Interviewer: What chemical problem does this site on holo-[acyl-carrier-protein] synthase from Actinomycetes pose?

Designer: It is largely a stretch of beta strands, mixing hydrophobic side chains with acidic ones and exposed backbone groups. A minibinder has to cover the oily patches without burying polar atoms unpartnered. Every structure and every shift in binding here is a computed prediction, unchecked by experiment.

Interviewer: The target sequence is MLGVGLDLVSLSGMAEQLATPGSKFLDRVLTRREHRVVHHRSPGSGSSCVCAQDPAAVERIGALWAVKEAVVKAWSAAIFGKPPPLGEEELVWTEIEVVHDHWERPAIELHGHVGEAFRRTLLVPGRHAWHVSTSRDHDFAMATVILSGT

The 73-residue starting binder is SDEPARNMSPKATARMLADFYRIFEAMPPGSPLQKQFARQALKILSRVRKFVKDPELRRAIDSLMAYFRSRIQ

A model of the two together, with the target as the first chain:
């Protein structure tokens, strides 16, 4: 176990953020594939106002966000004692992608500058694995992310 | 993040406490990894406590928070 990250997202807080006029949150955070997962059959896909009115979309967005935050925390834990490889403005959230298998089990794909920085900062030149668990309950989504080396 | 009238279910709260304890105990005692996990868990537990009214669960949260605090000293 190289690192562990936890995150808790308020779903009602997420809905408020998405309902805010001019919100760019979805554009900054979700990939095209993640937009398709969140919206399934939304006619105006990508609109944060429409997502804010759909509890199932808010729940999916909240869970995705919790996972992405937990990934960054697990990575930060794994490089303990070293400076952050990317500044706050250099972290691109769409470069941390949550994908799902046929049984809806989550997995992590790292892309672009984030992927490059991650590979550069991982001390063990070998394989790594992301272990992702999410749960959802009433007003909350929670993610647990474990980074392990093999 | 905070809203009036938001709740955590007692079942989900109890499961979270058990999971945090189990994950913590699976790491080497006193390791930086274990301490970092405890700090993250403490932040979540303090947020969750605001939305838990059940006295038994509040005591369980407080006990786990005290345990984690003692282990990161």
């Amino acid at each position: 176990m190289l690192g562990v990250g936890l995150d808790l997202v308020s779903l009602s807080g997420m809905a408020e953020q998405l309902a805010t006029p001019g919100s760019k949150f979805l554009d900054r955070v979700l990939t095209r594939r993640e937009h398709r997962v969140v919206h399934h059959r939304s006619p105006g896909s990508g609109s944060s106002c429409v997502c804010a009115q759909d509890p199932a979309a808010v729940e999916r967005i909240g869970a995705l966000w919790a996972v992405k935050e937990a990934v960054v925390k697990a990575w930060s834990a794994a490089i303990f004692g070293k400076p952050p490889p990317l500044g706050e403005e250099e972290l691109v959230w769409t470069e941390i992608e949550v994908v799902h298998d046929h049984w809806e089990r989550p997995a992590i794909e790292l892309h672009g500058h984030v992927g490059e920085a991650f590979r550069r900062t991982l001390l063990v030149p070998g394989r790594h694995a992301w272990h992702v668990s999410t749960s959802r309950d009433h007003d909350f989504a929670m993610a647990t992310v474990i980074l392990s080396g093999t | 993040s905070d809203e009036p009238a938001r709740n955590m279910s007692p079942k989900a709260t109890a499961r979270m406490l058990a999971d945090f304890y189990r994950i913590f105990e699976a790491m080497p005692p006193g390791s930086p990894l274990q301490k970092q996990f405890a700090r993250q868990a403490l932040k979540i537990l303090s947020r969750v406590r605001k939305f838990v009214k059940d006295p038994e669960l509040r005591r369980a949260i407080d006990s786990l928070m005290a345990y984690f605090r003692s282990r990161i000293q």

Each candidate is built on the incumbent, the best design so far, and compared with it. What does F20→W in the binder's first helix do?

Designer: Computed binding goes down. F20 rests on target L6 and M142, while tryptophan keeps only L6. The larger ring probably fits less well between them.

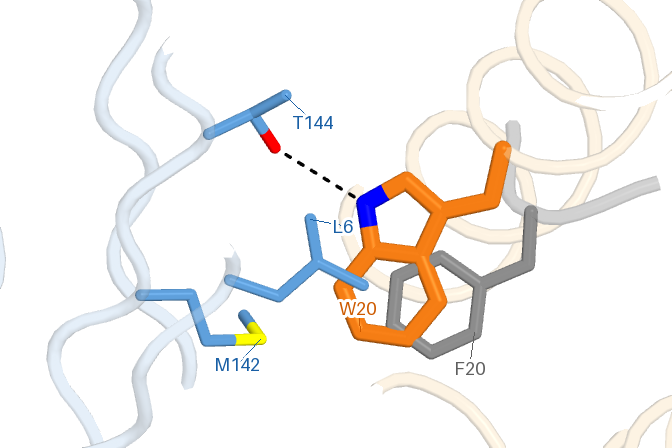
F20→W near target L6, M142 and T144, with the old side chain gray, the new one orange and target residues blue. Each close-up shows one of several predicted models, with close polar atoms joined by dashes; only those that persist from model to model count as bonds in the text.

Interviewer: And F20→M?

Designer: That is also computed to be unfavorable. Methionine only grazes target L6 and M142, suggesting that a flexible chain fills this space less well than the phenyl ring. F20 stays.

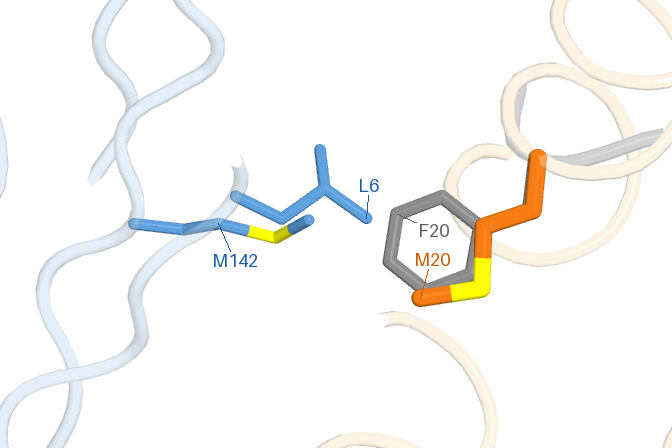
F20→M beside target L6 and M142.

Interviewer: What about E3→D/R6→V/L33→F/R47→Q?

Designer: Computed binding drops sharply, and the binder has no reliable placement. In the incumbent, R6 touches target D139, L33 covers target M1 and G3, and R47 hydrogen-bonds to the target backbone at L8. E3 has no lasting contact. With so much changed, no single substitution can be blamed.

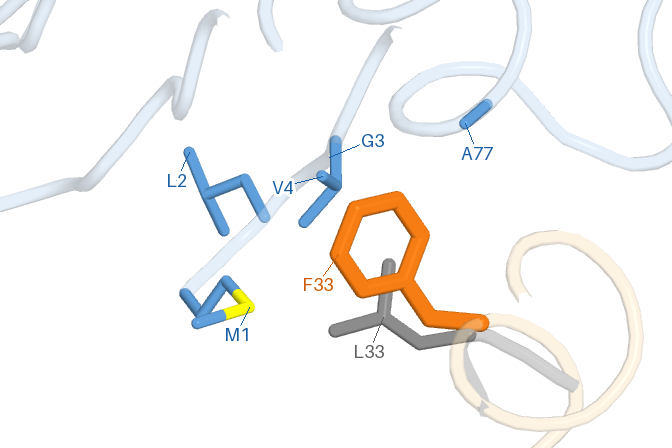
L33→F laid onto the earlier pose, near target M1, G3 and V4.

Interviewer: How does S9→A/P32→L/L33→W fare?

Designer: It is computed to be strongly unfavorable, with no dependable pose. Alanine lacks the hydroxyl that binder S9 offers target D137. The other two substitutions add bulk where the second helix meets target F80, M1 and G3, which may crowd it.

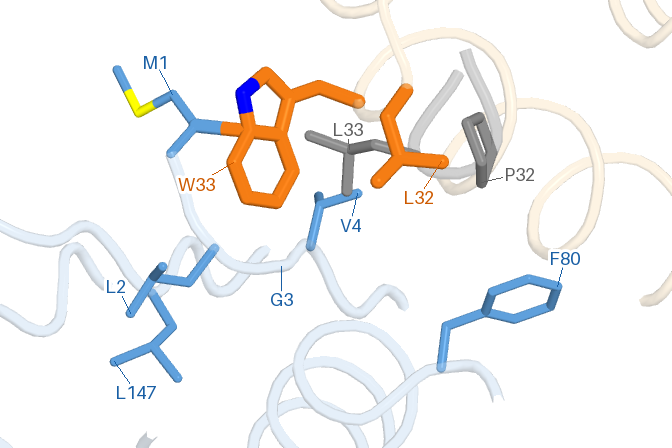
L33→W and P32→L near target M1, G3 and F80.

Interviewer: Take S1→T/R6→K/F37→N/A41→E.

Designer: Computed binding goes far down, and the placement is uncertain. Binder F37 lies on target V4 and L6, and A41 skims that same leucine. An amide and an acid there would plausibly be costly to bury, though the two loop substitutions are not tested separately.

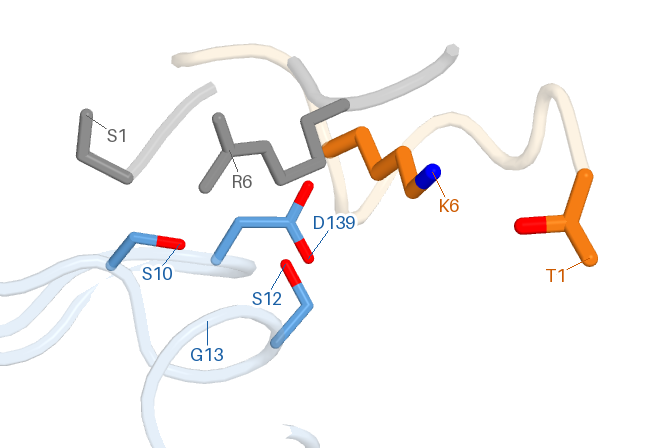
R6→K and S1→T laid onto the earlier pose, near target S10, S12 and D139.

Interviewer: And M8→F/L33→F/I44→D?

Designer: The set is computed to be very unfavorable and yields no trustworthy complex. Binder I44 spans target L6, D7 and L8, so aspartate would put a negative charge beside two leucines and another acid. That is a likely problem, but the new rings, replacing contacts with target F140, M1 and G3, could contribute.

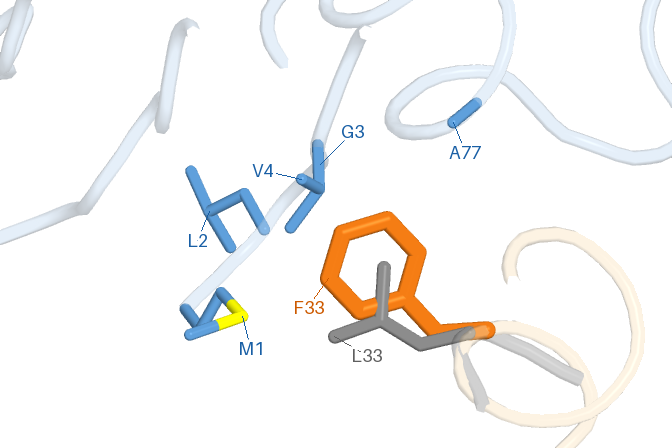
L33→F laid onto the earlier pose, beside target M1, G3 and A77.

Interviewer: What happens with M8→R/S9→Y/M27→Y/P32→L?

Designer: Computed binding falls steeply, and the pose shifts. Binder positions 8 and 9 let go of target F140 and D137, while Y27 and L32 keep target M1 and F80. Binder T13 picks up a hydrogen bond to D137, but L33 trades target M1 and G3 for F80, and Q40 loses target K73. The new contacts apparently fail to compensate.

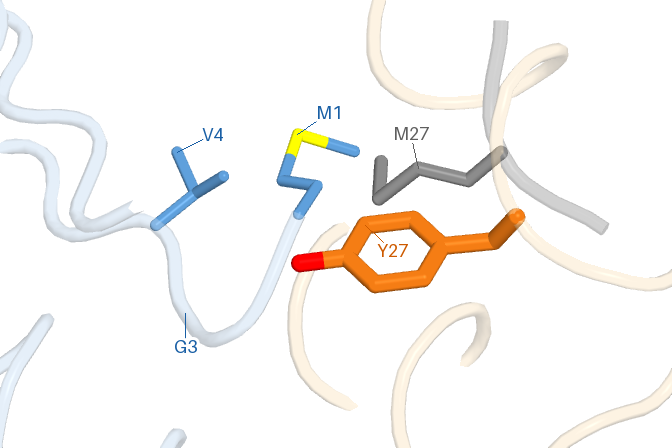
M27→Y near target M1, G3 and V4.

Interviewer: How about R6→K/Q40→D/R47→K?

Designer: It is computed to be highly unfavorable, without a settled pose. Binder Q40 hydrogen-bonds to the target backbone at V4 and L6. Aspartate is shorter and cannot donate a hydrogen bond, so it probably cannot do that job, even with target K73 nearby. The lysines also alter the contacts with target D139 and L8.

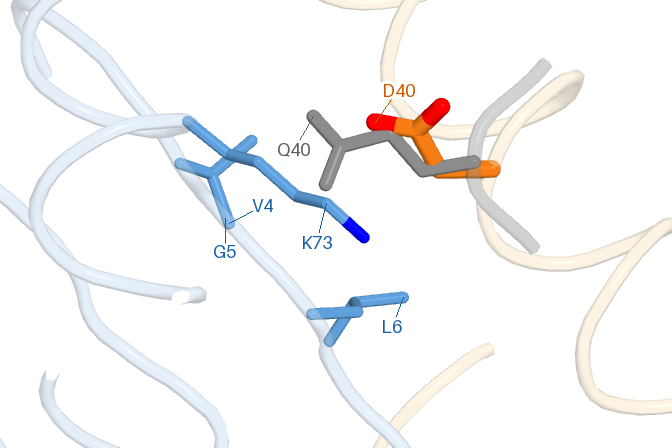
Q40→D among target V4, G5, L6 and K73.

Interviewer: And N7→L/I23→E/Q40→F/F51→M?

Designer: Computed binding goes down a long way, with no clear binding mode. Phenylalanine cannot replace the hydrogen bonds of binder Q40. The candidate also brings a charge near target T144 and takes a ring off target F140, so the cause may be shared.

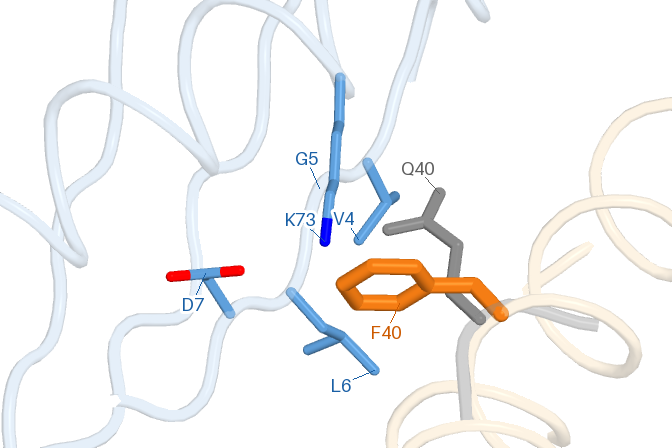
Q40→F laid onto the earlier pose, near target V4, L6 and K73.

Interviewer: What does D19→E/L33→I/I61→L give?

Designer: Computed binding goes up, and this becomes the incumbent. Binder I33 keeps target M1 and G3 and adds L2, while the longer E19 just reaches target T144. Position 61, in the third helix, has no steady contact either way. Closer packing on the strand may help, but the credit belongs to the set.

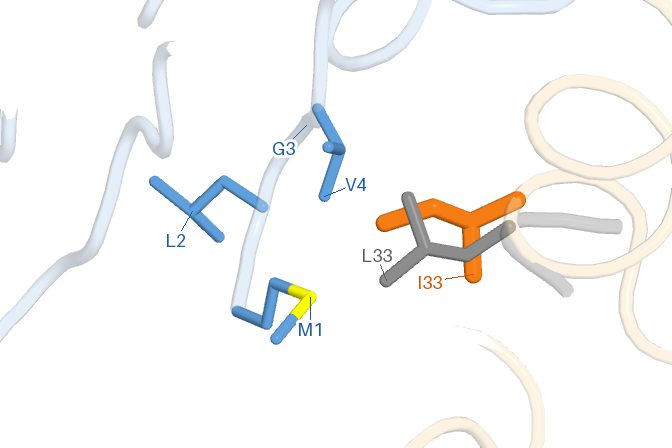
L33→I against target M1, L2, G3 and V4.

Interviewer: What about R15→K in the first helix?

Designer: Computed binding is essentially unchanged, so R15 stays. Neither side chain holds on to the target in this pose. A backbone hydrogen bond appears between binder A5 and target D139, without evident benefit.

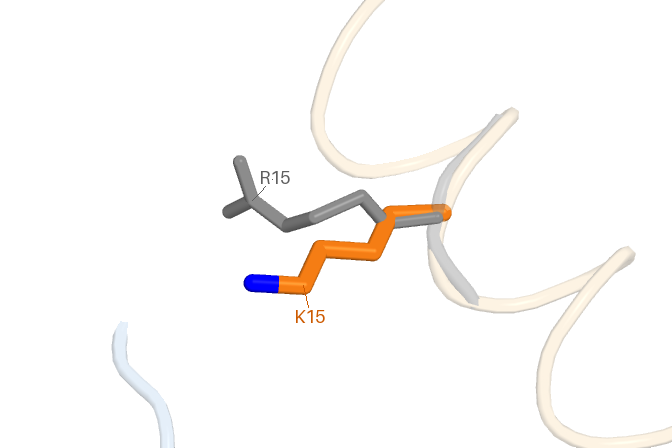
R15→K, with no target residue close enough to draw.

Interviewer: And A5→S/F20→I/Q40→R?

Designer: That is computed to be markedly unfavorable, and the docking is unresolved. Binder position 20 loses the ring that sits on target L6 and M142. Arginine at 40 can donate hydrogen bonds, but it may be too long, and its charge would lie near target K73.

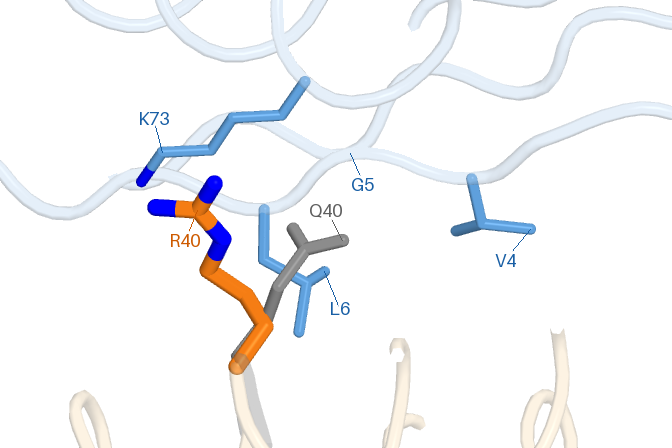
Q40→R laid onto the earlier pose, near target V4, L6 and K73.

Interviewer: How does E19→G/F37→M/F51→E do?

Designer: Computed binding plunges, leaving no credible pose. The binder gives up one ring on target V4 and L6 and another on target F140. Glycine may also loosen its first helix.

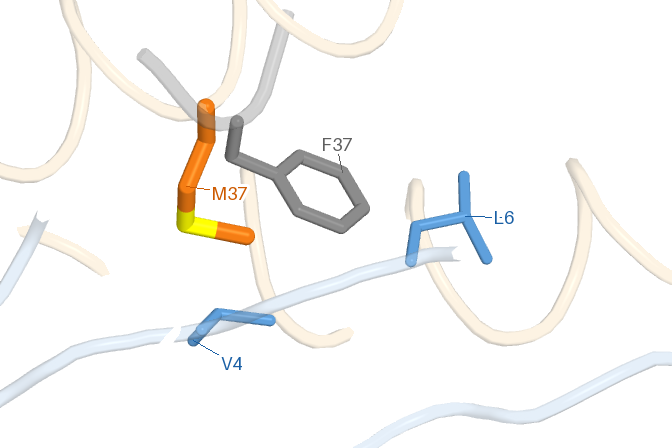
F37→M beside target V4 and L6.

Interviewer: Consider S9→A/Q36→W/Q40→W.

Designer: The combination is computed to be strongly unfavorable, with no firm placement. It removes the binder hydroxyl facing target D137 and puts bulky rings where two glutamines meet target A77, F80 and the backbone at V4 and L6. Crowding and lost hydrogen bonds are both plausible.

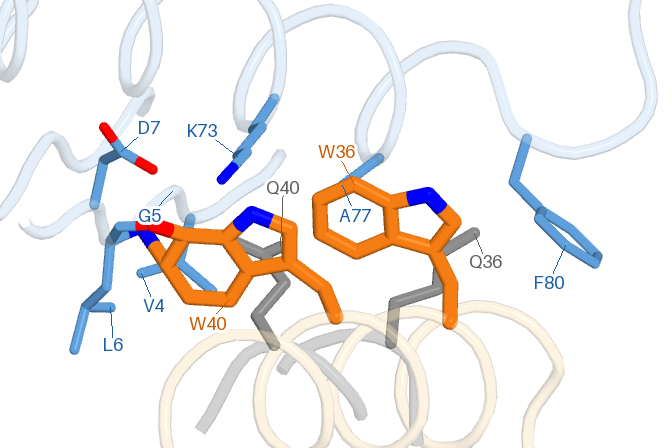
Q40→W and Q36→W near target V4, L6, A77 and F80.

Interviewer: What does A5→F in the binder's leading loop do?

Designer: It is computed to be favorable and is carried forward. Alanine only brushes target H138 and D139, whereas phenylalanine settles on target L8 and S10. The pose shifts: binder P4 gains a backbone hydrogen bond to S10, S9 switches its hydrogen bonds from target D137 to D139, and R6 leaves D139. Since this substitution stands alone, the gain is its own, probably because the ring anchors the loop.

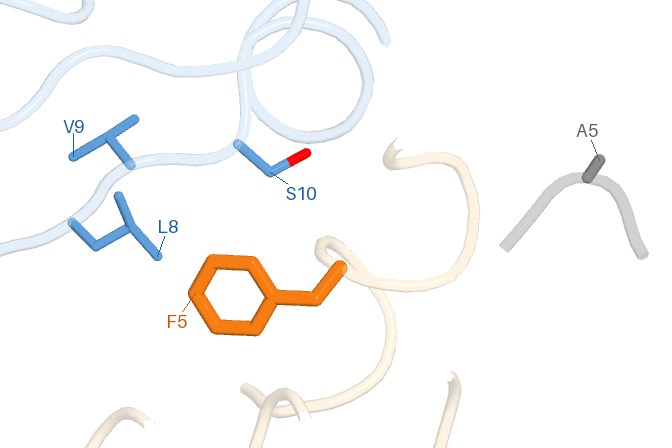
A5→F near target L8, V9 and S10, with the old binder laid onto the new pose.

Interviewer: And P4→E/M16→I/F20→M/M27→F?

Designer: Computed binding goes up, giving a new incumbent. Binder E4 keeps the backbone bond to target S10 and adds a bond to that residue's backbone. I16 retains target L8 and F140, and F27 reaches target I146, where methionine only skimmed V4. Binder M8 and R15 gain packing too. M20 holds target M142 but loses L6. It was unfavorable alone earlier, so either the new setting suits it or its companions outweigh its cost.

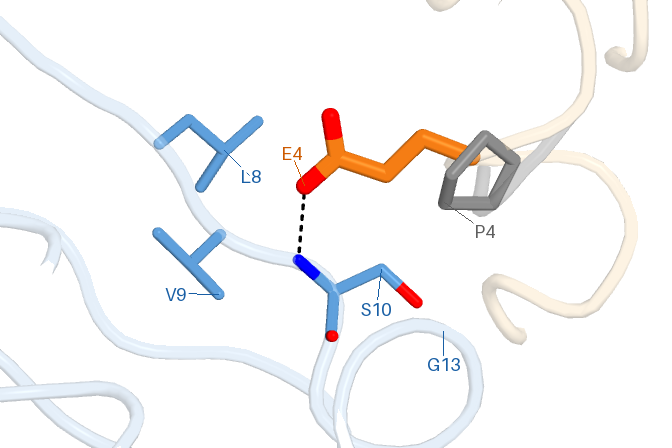
P4→E beside target L8, V9, S10 and G13.

Interviewer: What about A12→E/I16→L/Q40→N/V48→A?

Designer: Computed binding goes down heavily, and no pose is convincing. Binder A12 sits against target D139 and F140, where glutamate may be repelled. Asparagine keeps the amide at 40 but may fall short of the target backbone. The other two substitutions reshape the packing around target L8.

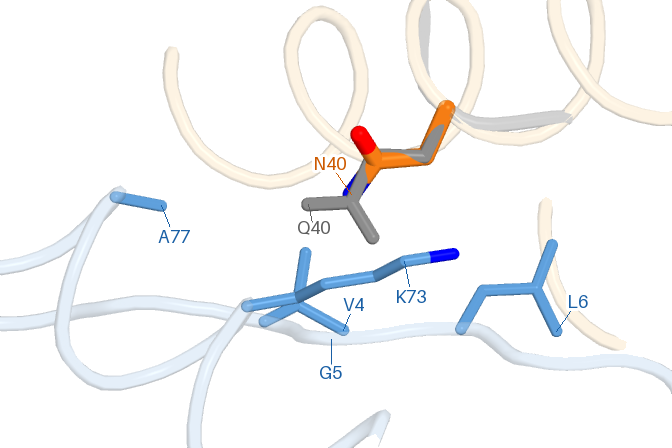
Q40→N laid onto the earlier pose, near target V4, G5, L6 and K73.

Interviewer: How does F5→V/A12→L/I16→F/F37→Y fare?

Designer: It is computed to be severely unfavorable. Binder V5 barely reaches target L8 and S10. L12 spreads across target D137 to F140, F16 swaps F140 for M142, and Y37 keeps target V4 and L6. Binder E4 loses its bond to the target S10 backbone and nears the like charge of target D7, while M8 loses S10 and D139. The loop's grip seems to matter more than the added bulk.

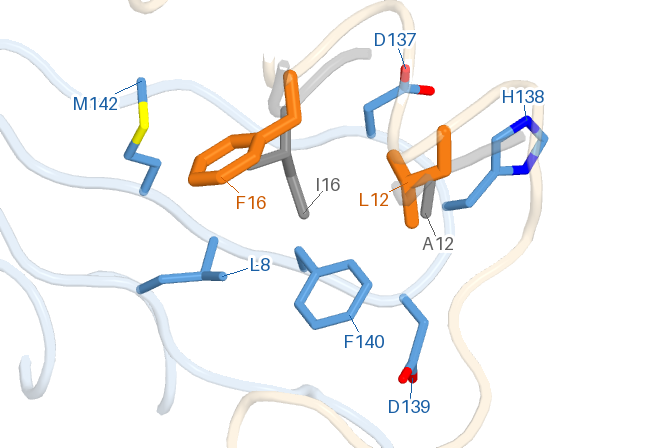
A12→L and I16→F near target L8, D139, F140 and M142.

Interviewer: And I16→T/E19→K/F37→L?

Designer: Computed binding goes down, so the incumbent stays. Binder T16 keeps target L8 but loses F140, K19 adds target S135 to M142, and L37 still covers target V4 and L6. Binder M8 also loses D139 and F140, and S9 its hydrogen bond to D139. Thinner coverage around F140 is a reasonable explanation.

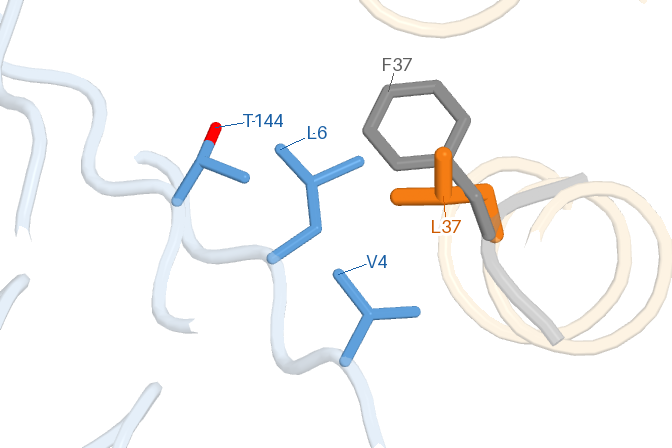
F37→L near target V4, L6 and T144.

Interviewer: Which design comes out best overall?

Designer: The one combining D19→E/L33→I/I61→L, A5→F and P4→E/M16→I/F20→M/M27→F. Its computed binding is far above the start's, and its interface is confidently predicted. Its sequence is SDEEFRNMSPKATARILAEMYRIFEAFPPGSPIQKQFARQALKILSRVRKFVKDPELRRALDSLMAYFRSRIQ

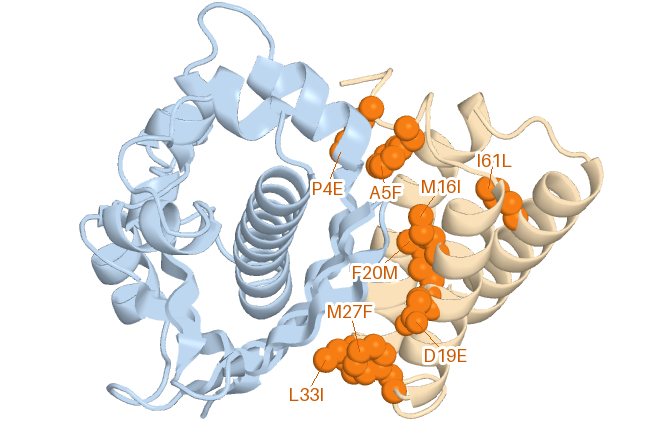
The final complex, with the target pale blue, the binder pale orange and side chains that differ from the start as orange spheres.

Interviewer: What does this target want from a binder?

Designer: The predictions favor hydrophobic cover for its strands and polar partners for their backbone. On the binder's second helix, I33, F37 and I44 cover target L2 through L8, while Q36 and Q40 hydrogen-bond to the backbone at L2, V4 and L6. Every candidate replacing Q40 is strongly unfavorable, though each has other substitutions too.

In the leading loop, they favor a ring at binder position 5 on target L8 and S10, the only gain traced to one substitution, with E4 bonded to S10 and S9 to target D139. Binder M8, a small A12 and I16 surround target F140, M20 meets target M142, and F27 meets target I146. At the rim, binder R6 and R15 now form salt bridges with target E16 and D137.

Mostly on the evidence of combined substitutions, the predictions argue against acids facing the target's leucines or aspartates, polar replacements for the binder's hydrophobic core contacts, and large rings at binder positions 33, 36 and 40.